The target is the putative zinc ribbon domain-containing protein.

Target sequence: MIFMENFENQKFCQSCAMPMTEELYGTNADGSKNDEYCIYCFKDGEFTSDMTMEEMMNFCIEKMVEVHPEMDKEEASKMMNEVFPMLKRWAKD

Starting nanobody (VHH), numbered sequentially along the chain: EVQLVESGGGVVQPGRSLRLSCAASGFTISHYTMHWVRQAPGKGLEWIGNIFWNGVLNYNPSLKSLVTISRDDSTNTLYLQMNSLRAEDTAIYYCARSSWNSDIRRGSRVDFDSWGKGTLVTVSS

Folding the sequences together gives this model.
């Protein structure tokens, strides 16, 4: 059931929570890769949208439900609410 | 009822390649994070890699050049391609499932909520 294995390089976008590899990393203003945000959220050193946390979360819920047709929006919302306040883009402080 | 059934194991010579399969039932494989894990005789579990719901792949850095994970959504099947097999790759290979939100909350740790009985790979010199 429960396993513990440290795999240190797993990255999740700090704006939309999407799992990333280097191919999906965003870009800084100087064109270098940013491993904290994905290319869909962060490009050329700027966020690609000015969505609020709630707007981004709702967008991601709709995408998750597209992939998970048996999961309703309430279940997806519960999952997202556990995660989004922890992400760097949205966390206070 | 969630089930995961690994197959494709057996005895292979060093240097050969092998593809393992994991047939999933009771859930849609692309809705979860799917993993390959192995256990060599007398050793602990070693994580090989995973594929997330959106198709993003992650690998154990020490195995990255030797393995490829793929998923066929139309057959609900997970695959592990292993190349240039060595005696130390002898192990029982398991597929396992975790949920995306649990993966994020746990950081560098994984909580498998289902896994199979495994398939034995023996690399014999």
């Amino acid at each position: 059931m429960i396993f513990m294995e440290n795999f240190e390089n797993q990255k999740f976008c700090q704006s939309c929570a999407m799992p990333m590899t280097e191919e999906l990393y965003g870009t800084n203003a100087d064109g270098s890769k940013n491993d904290e945000y994905c290319i869909y959220c962060f490009k050329d050193g700027e966020f690609t949208s000015d969505m609020t946390m709630e707007e981004m979360m709702n967008f991601c819920i709709e995408k998750m439900v597209e992939v998970h047709p048996e999961m309703d929006k309430e279940e997806a919302s519960k999952m997202m609410n556990e995660v989004f306040p922890m992400l760097k883009r949205w966390a206070k402080d | 009822e969630v089930q995961l059934v690994e197959s494709g194991g057996g005895v292979v010579q060093p240097g050969r390649s092998l593809r393992l399969s994991c047939a999933a039932s009771g859930f849609t494989i692309s809705h979860y994070t799917m993993h390959w894990v192995r256990q060599a005789p007398g050793k602990g579990l070693e994580w090989i890699g995973n594929i997330f719901w959106n198709g993003v792949l992650n690998y154990n850095p020490s195995l990255k050049s030797l393995v490829t994970i793929s998923r066929d959504d139309s057959t609900n099947t997970l695959y592990l391609q292993m190349n240039s097999l060595r005696a130390e790759d002898t192990a029982i290979y398991y597929c396992a499932r975790s949920s995306w939100n649990s993966d994020i909350r746990r950081g560098s740790r994984v909580d498998f909520d289902s896994w199979g009985k495994g398939t034995l790979v023996t690399v014999s010199s």

All structures and outcomes described here are computed rather than measured, and real binding may differ from these predictions.

## Mutant 1: S30F

S30F replaces a small polar residue in the binder's CDR1 with an aromatic one. The starting design, which is the first template, cannot be placed reliably on the target, so S30 has no assignable contacts. Predicted affinity is lower, and the mutation is dropped. The mutant's placement is also uncertain, leaving no structural explanation.

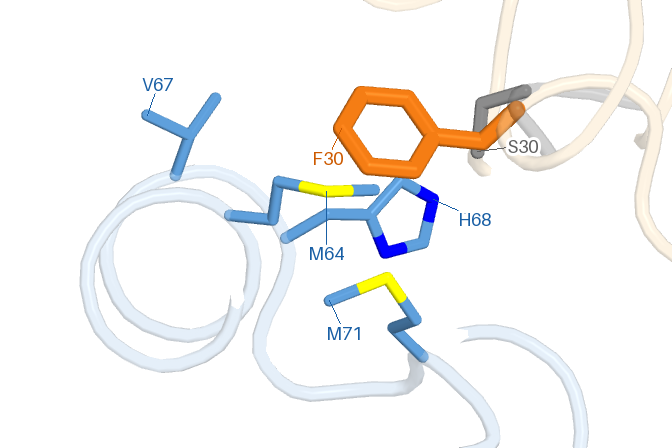
S30F with target residues M64, V67, H68 and M71, showing the old side chain in gray, the new one in orange and the target's residues in blue. These views use one predicted model apiece and draw its polar contacts as dashes; the text counts only contacts that most of the models share.

## Mutant 2: N50Y/S108G

N50Y puts a phenol ring in CDR2, while S108G removes a side chain in CDR3; neither original residue has a defined partner. The pair gives higher predicted affinity and becomes the template. The binder now adopts a credible pose, with Y50 packing against and hydrogen bonding to the target's Q10, and G108 grazing the target's Q10 and F12. Tyrosine may supply an anchor and glycine may let the loop approach, but their contributions cannot be separated.

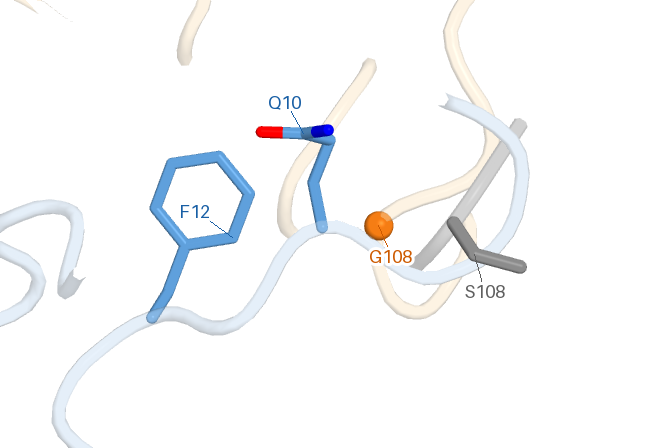
S108G with target residues Q10 and F12.

## Mutant 3: Y50H

Y50H substitutes a smaller ring for the tyrosine that rests on and hydrogen bonds to the target's Q10. Predicted affinity is lower than the template's. Histidine preserves both interactions, but the binder's F52 and W53 lose the target's M18, and its V56 loses the target's P19. New contacts from binder residues S30 and W100 apparently do not compensate, suggesting that tyrosine helps seat CDR2 as a whole.

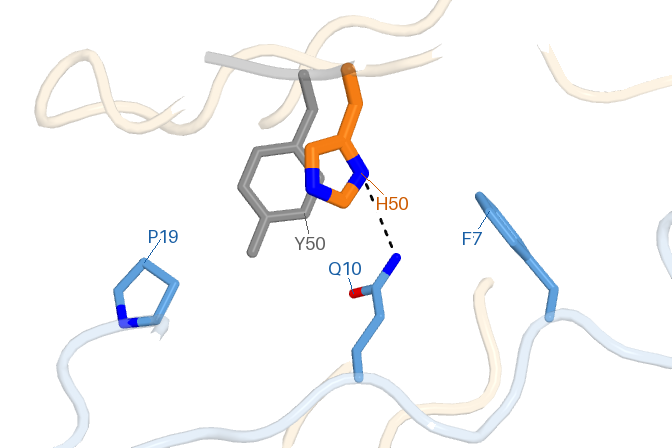
Y50H with target residues F7, Q10 and P19.

## Mutant 4: I104W/G108Y

Two CDR3 residues become large aromatics: I104, which lies against the target's F12, A17 and V83, and G108, which just reaches its Q10 and F12. The result is a much lower predicted affinity. No dependable pose remains. Crowding where the loop runs close to the target is a plausible cause, and either ring could be responsible.

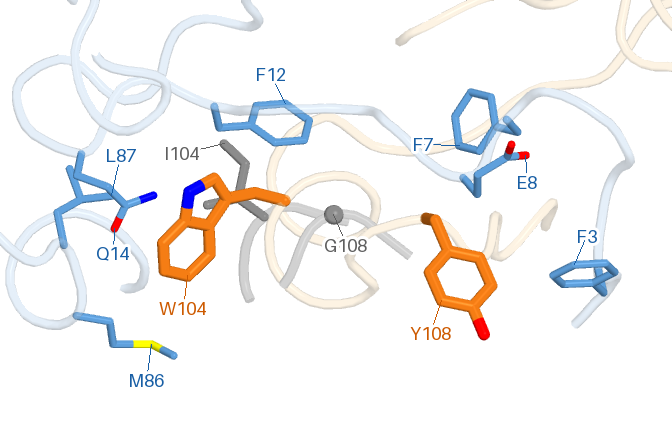
I104W/G108Y with target residues including F7, F12, M86 and L87.

## Mutant 5: R105V/G108E

R105V removes the CDR3 arginine that forms a salt bridge with the target's E82 and leans on its M86, while G108E adds an acid beside the target's Q10 and F12. Predicted affinity is far lower, and the binder's position becomes uncertain. Valine cannot replace the ion pair, and glutamate may fit poorly in the space left by glycine; either could destabilize the interface.

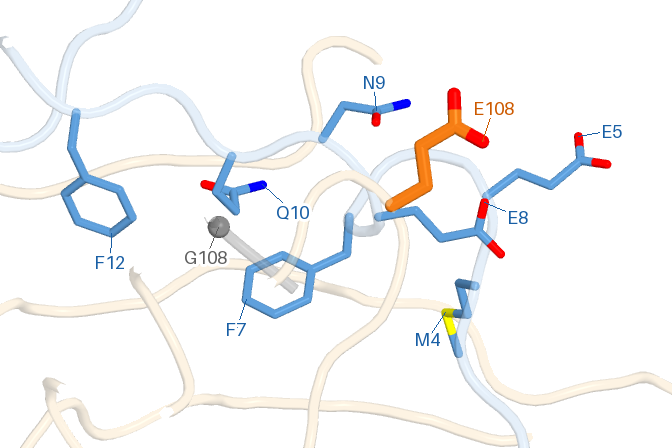
G108E with target residues including E5, E8, Q10 and F12.

## Mutant 6: R105T

R105T changes only the arginine that engages the target's E82 and M86. This mutant also has a much lower predicted affinity and no reliable placement. Threonine is short and neutral, so the position probably needs arginine's reach, its charge or both. Losing R105 could therefore account for the preceding result without any effect of G108E.

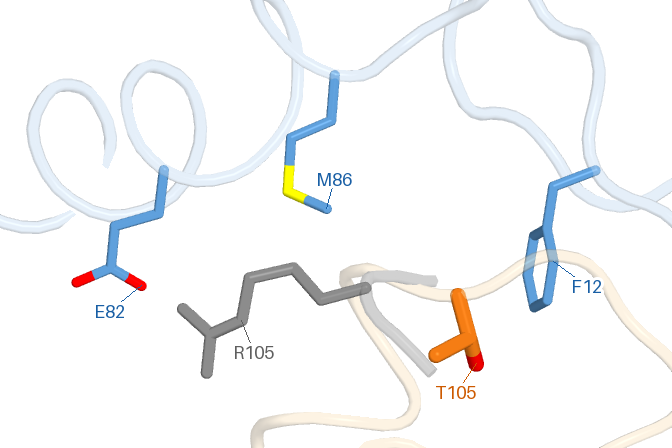
R105T with target residues F12, E82 and M86.

## Mutant 7: Y50H/W53L

Y50H, opposite the target's Q10, is now paired with W53L in CDR2. The template's W53 covers target residues M18, K63 and M64, and its backbone hydrogen bonds to the target's H68. Predicted affinity comes out lower. H50 and L53 keep their hydrogen bonds but lose their packing, and the binder's S30 and W47 also give up contacts. Leucine probably cannot span the surface that an indole covers, although Y50H is unfavorable alone and the cost of W53L remains unresolved.

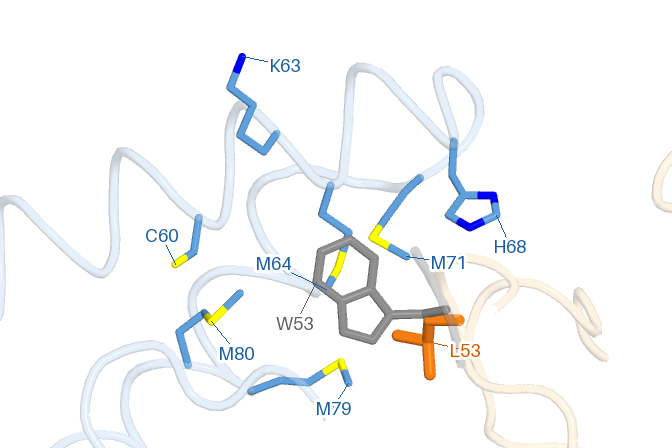
W53L with target residues including K63, M64, H68 and M80.

## Mutant 8: F52L

The binder's F52, in CDR2, sits against the target's F12, M18 and P19, and F52L keeps it hydrophobic while removing the ring. With this single mutation, predicted affinity is far lower. The complex can no longer be modelled with confidence. Hydrophobicity alone seems insufficient, perhaps because a flat aromatic face suits the target's phenylalanine and proline rings better than a branched chain does.

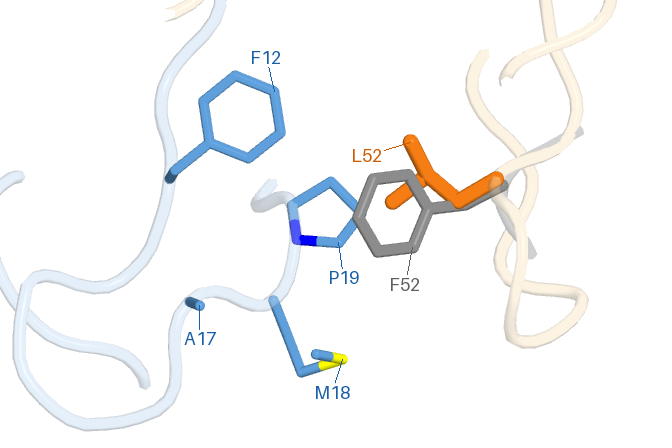
F52L with target residues F12, A17, M18 and P19.

## Mutant 9: S30D/D111N

S30D adds a charge where serine touches the target's H68 and hydrogen bonds to it through both backbone and side chain. D111N neutralizes a CDR3 residue with no persistent target contact. Predicted affinity is essentially unchanged, and the template is retained. D30 keeps the serine's interactions but lies near the target's negatively charged E70, while N111 still finds no partner. Both mutations may be neutral, or their effects may cancel.

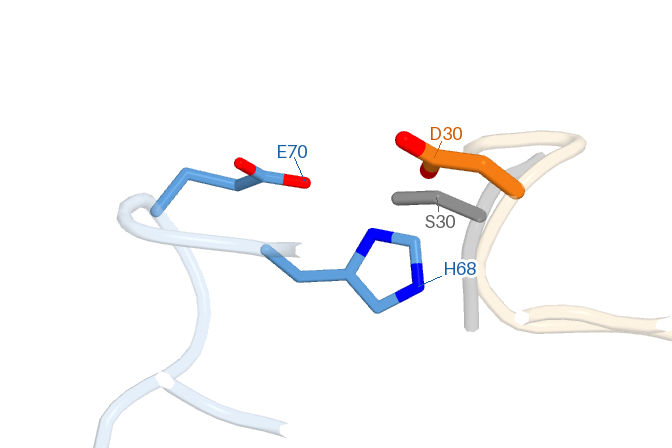
S30D with target residues H68 and E70.

## Mutant 10: S30G/D111I

At the same positions, S30G deletes the side chain that meets the target's H68, and D111I makes the unengaged aspartate hydrophobic. Predicted affinity is much higher, and both mutations enter the template. G30 retains only the backbone hydrogen bond to H68, and I111 brushes the target's E5. These sparse contacts do not explain so large a gain. Glycine may relax CDR1, or isoleucine may favor a better CDR3 conformation, but neither is tested alone.

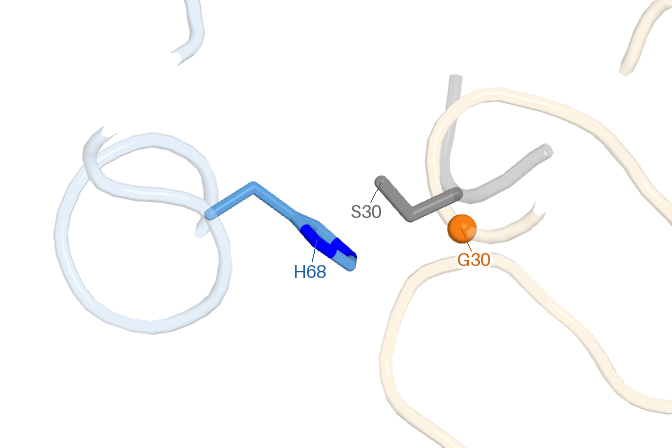
S30G with target residue H68.

## Mutant 11: T28K/I104L

T28K places a positive charge in CDR1, where threonine lightly contacts the target's E70. I104L shifts the branch point of the side chain lying on the target's F12, A17 and V83. Together they leave predicted affinity far lower. K28 makes no lasting contact, while L104 keeps the same partners and adds the target's L87. Other contacts rearrange, and the binder's N58 loses its hydrogen bond to the target's Q10. Leucine may alter how the binder sits, though a penalty from lysine cannot be excluded.

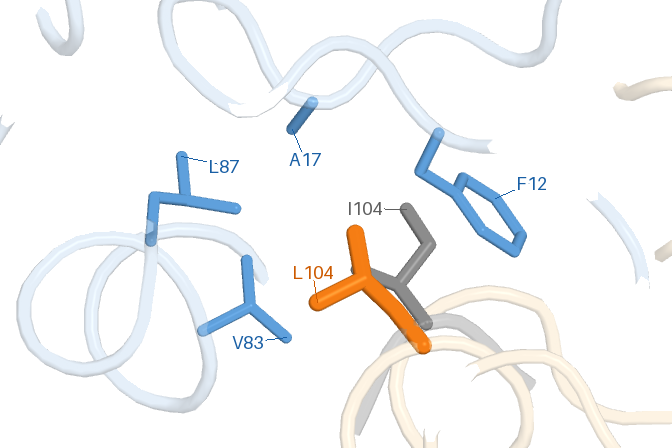
I104L with target residues F12, A17, V83 and L87.

## Mutant 12: F112T

F112T exchanges a CDR3 phenylalanine, packed against the target's F7, for a small polar residue. The mutant has higher predicted affinity and takes over as the template. T112 makes only glancing contact with the target's M1 and M4, so direct packing does not account for the improvement. A smaller residue may let the target's N-terminal segment settle more comfortably against the binder.

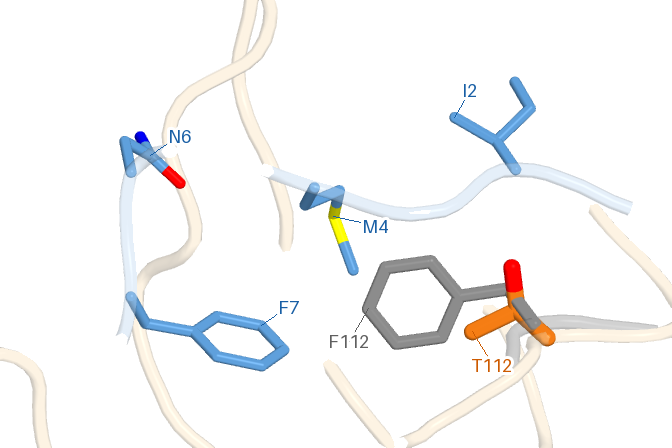
F112T with target residues I2, M4, N6 and F7.

## Mutant 13: Y50L

In the current template, Y50 rests on the target's Q10 and P19, and Y50L makes it aliphatic. A much lower predicted affinity follows. L50 scarcely reaches Q10 and loses P19, although the binder's W53 gains contact with the target's V67. Leucine appears to lack the length and flat surface needed to bridge Q10 and P19.

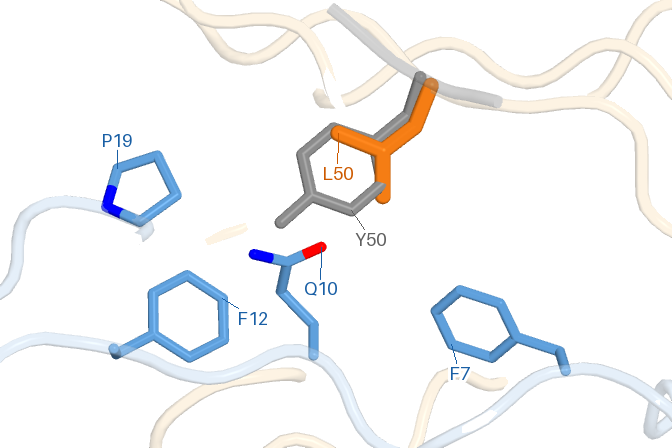
Y50L with target residues F7, Q10, F12 and P19.

## Mutant 14: H31D

H31D replaces a CDR1 histidine that nestles among the target's H68, E70 and M71 and hydrogen bonds to E70. Predicted affinity is far lower. D31 packs only against M71 and brings its carboxylate close to that of E70, and the bond between binder N58 and target Q10 also disappears. Trading a hydrogen bond for charge repulsion is the likely main cost.

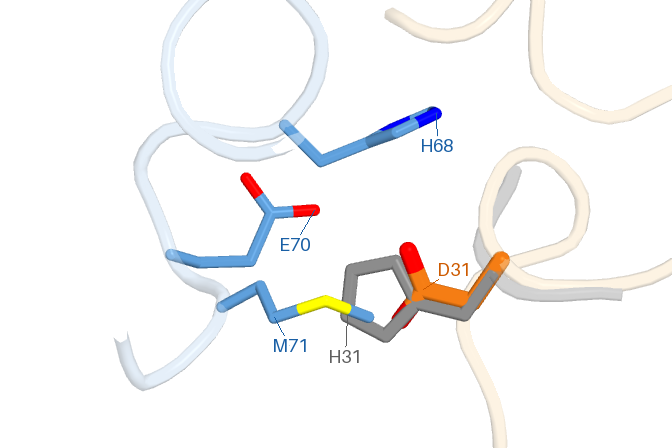
H31D with target residues H68, E70 and M71.

## Mutant 15: Y50T

Y50T keeps a hydroxyl but removes the ring that contacts the target's Q10 and P19. Relative to the template, predicted affinity is much lower. T50 only skims the target's F7 and Q10, and among several shifts elsewhere, the binder's K64 loses its salt bridge to the target's E23. Since histidine, leucine and threonine all fall short, this position probably depends on tyrosine's long aromatic side chain.

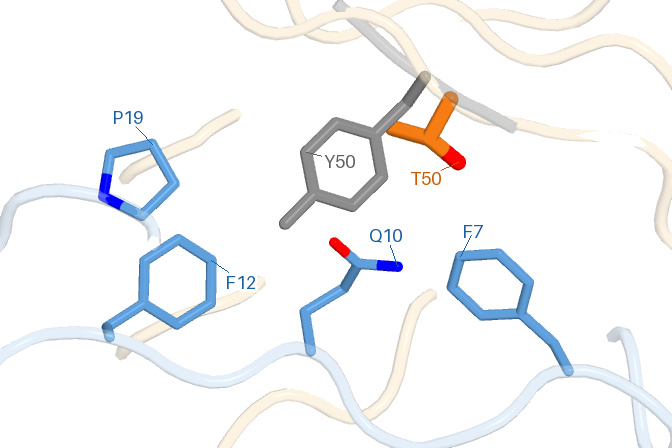
Y50T with target residues F7, Q10, F12 and P19.

## Mutant 16: N58Y/G107I

N58Y enlarges a CDR2 residue that hydrogen bonds to the target's Q10 and touches its T21, while G107I adds bulk at a CDR3 glycine on the edge of Q10. The combination has far lower predicted affinity. Y58 hardly contacts Q10, I107 has no stable partner, and the binder's G108 loses its backbone hydrogen bond with Q10. Added bulk at either site may disrupt the polar contacts around this glutamine.

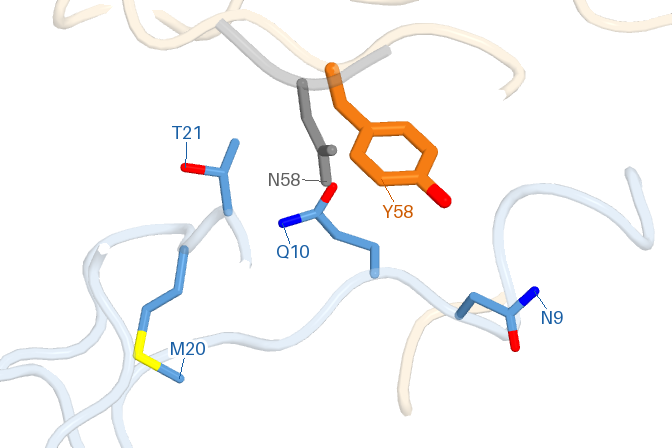
N58Y with target residues N9, Q10, M20 and T21.

## The preferred design and its interface

The best design overall is mutant 12, which carries S30G/N50Y/S108G/D111I/F112T. Its predicted affinity is much higher than that of the starting nanobody, and its interface is confidently modelled.

Final sequence: EVQLVESGGGVVQPGRSLRLSCAASGFTIGHYTMHWVRQAPGKGLEWIGYIFWNGVLNYNPSLKSLVTISRDDSTNTLYLQMNSLRAEDTAIYYCARSSWNSDIRRGGRVITDSWGKGTLVTVSS

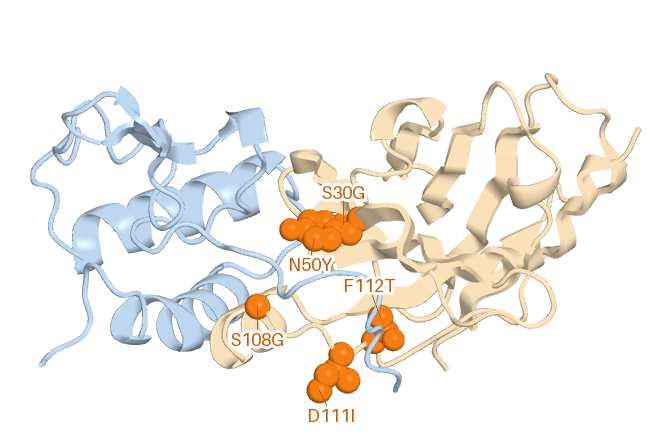
The final complex, with the target in pale blue, the binder in pale orange and side chains that differ from the start as orange spheres.

The predictions favor an aromatic CDR2, with Y50 on the target's Q10 and P19 and F52 on its F12 and P19. Single mutations support both rings. The binder's W53 and W100 cover a methionine-rich surface around the target's M64 and M80, and framework residues L45, W47 and W115 meet its M4 or F7, though these roles are inferred mainly from contacts.

Around this packing, the favored polar residues are a long, positive R105 opposite the target's E82 and a hydrogen-bonding H31 beside its E70. Paired mutations suggest, less firmly, keeping I104 on the target's hydrophobic F12, A17 and V83, and the compact N58, G107 and G108 around its Q10. G30 and I111 are favored as a pair, and threonine is preferred to phenylalanine at binder position 112.

For predicted affinity, the binder changes to avoid are shrinking the rings at 50 and 52, removing the arginine at 105, placing an acid at 31 and, probably, adding bulk at 58, 104, 107 or 108.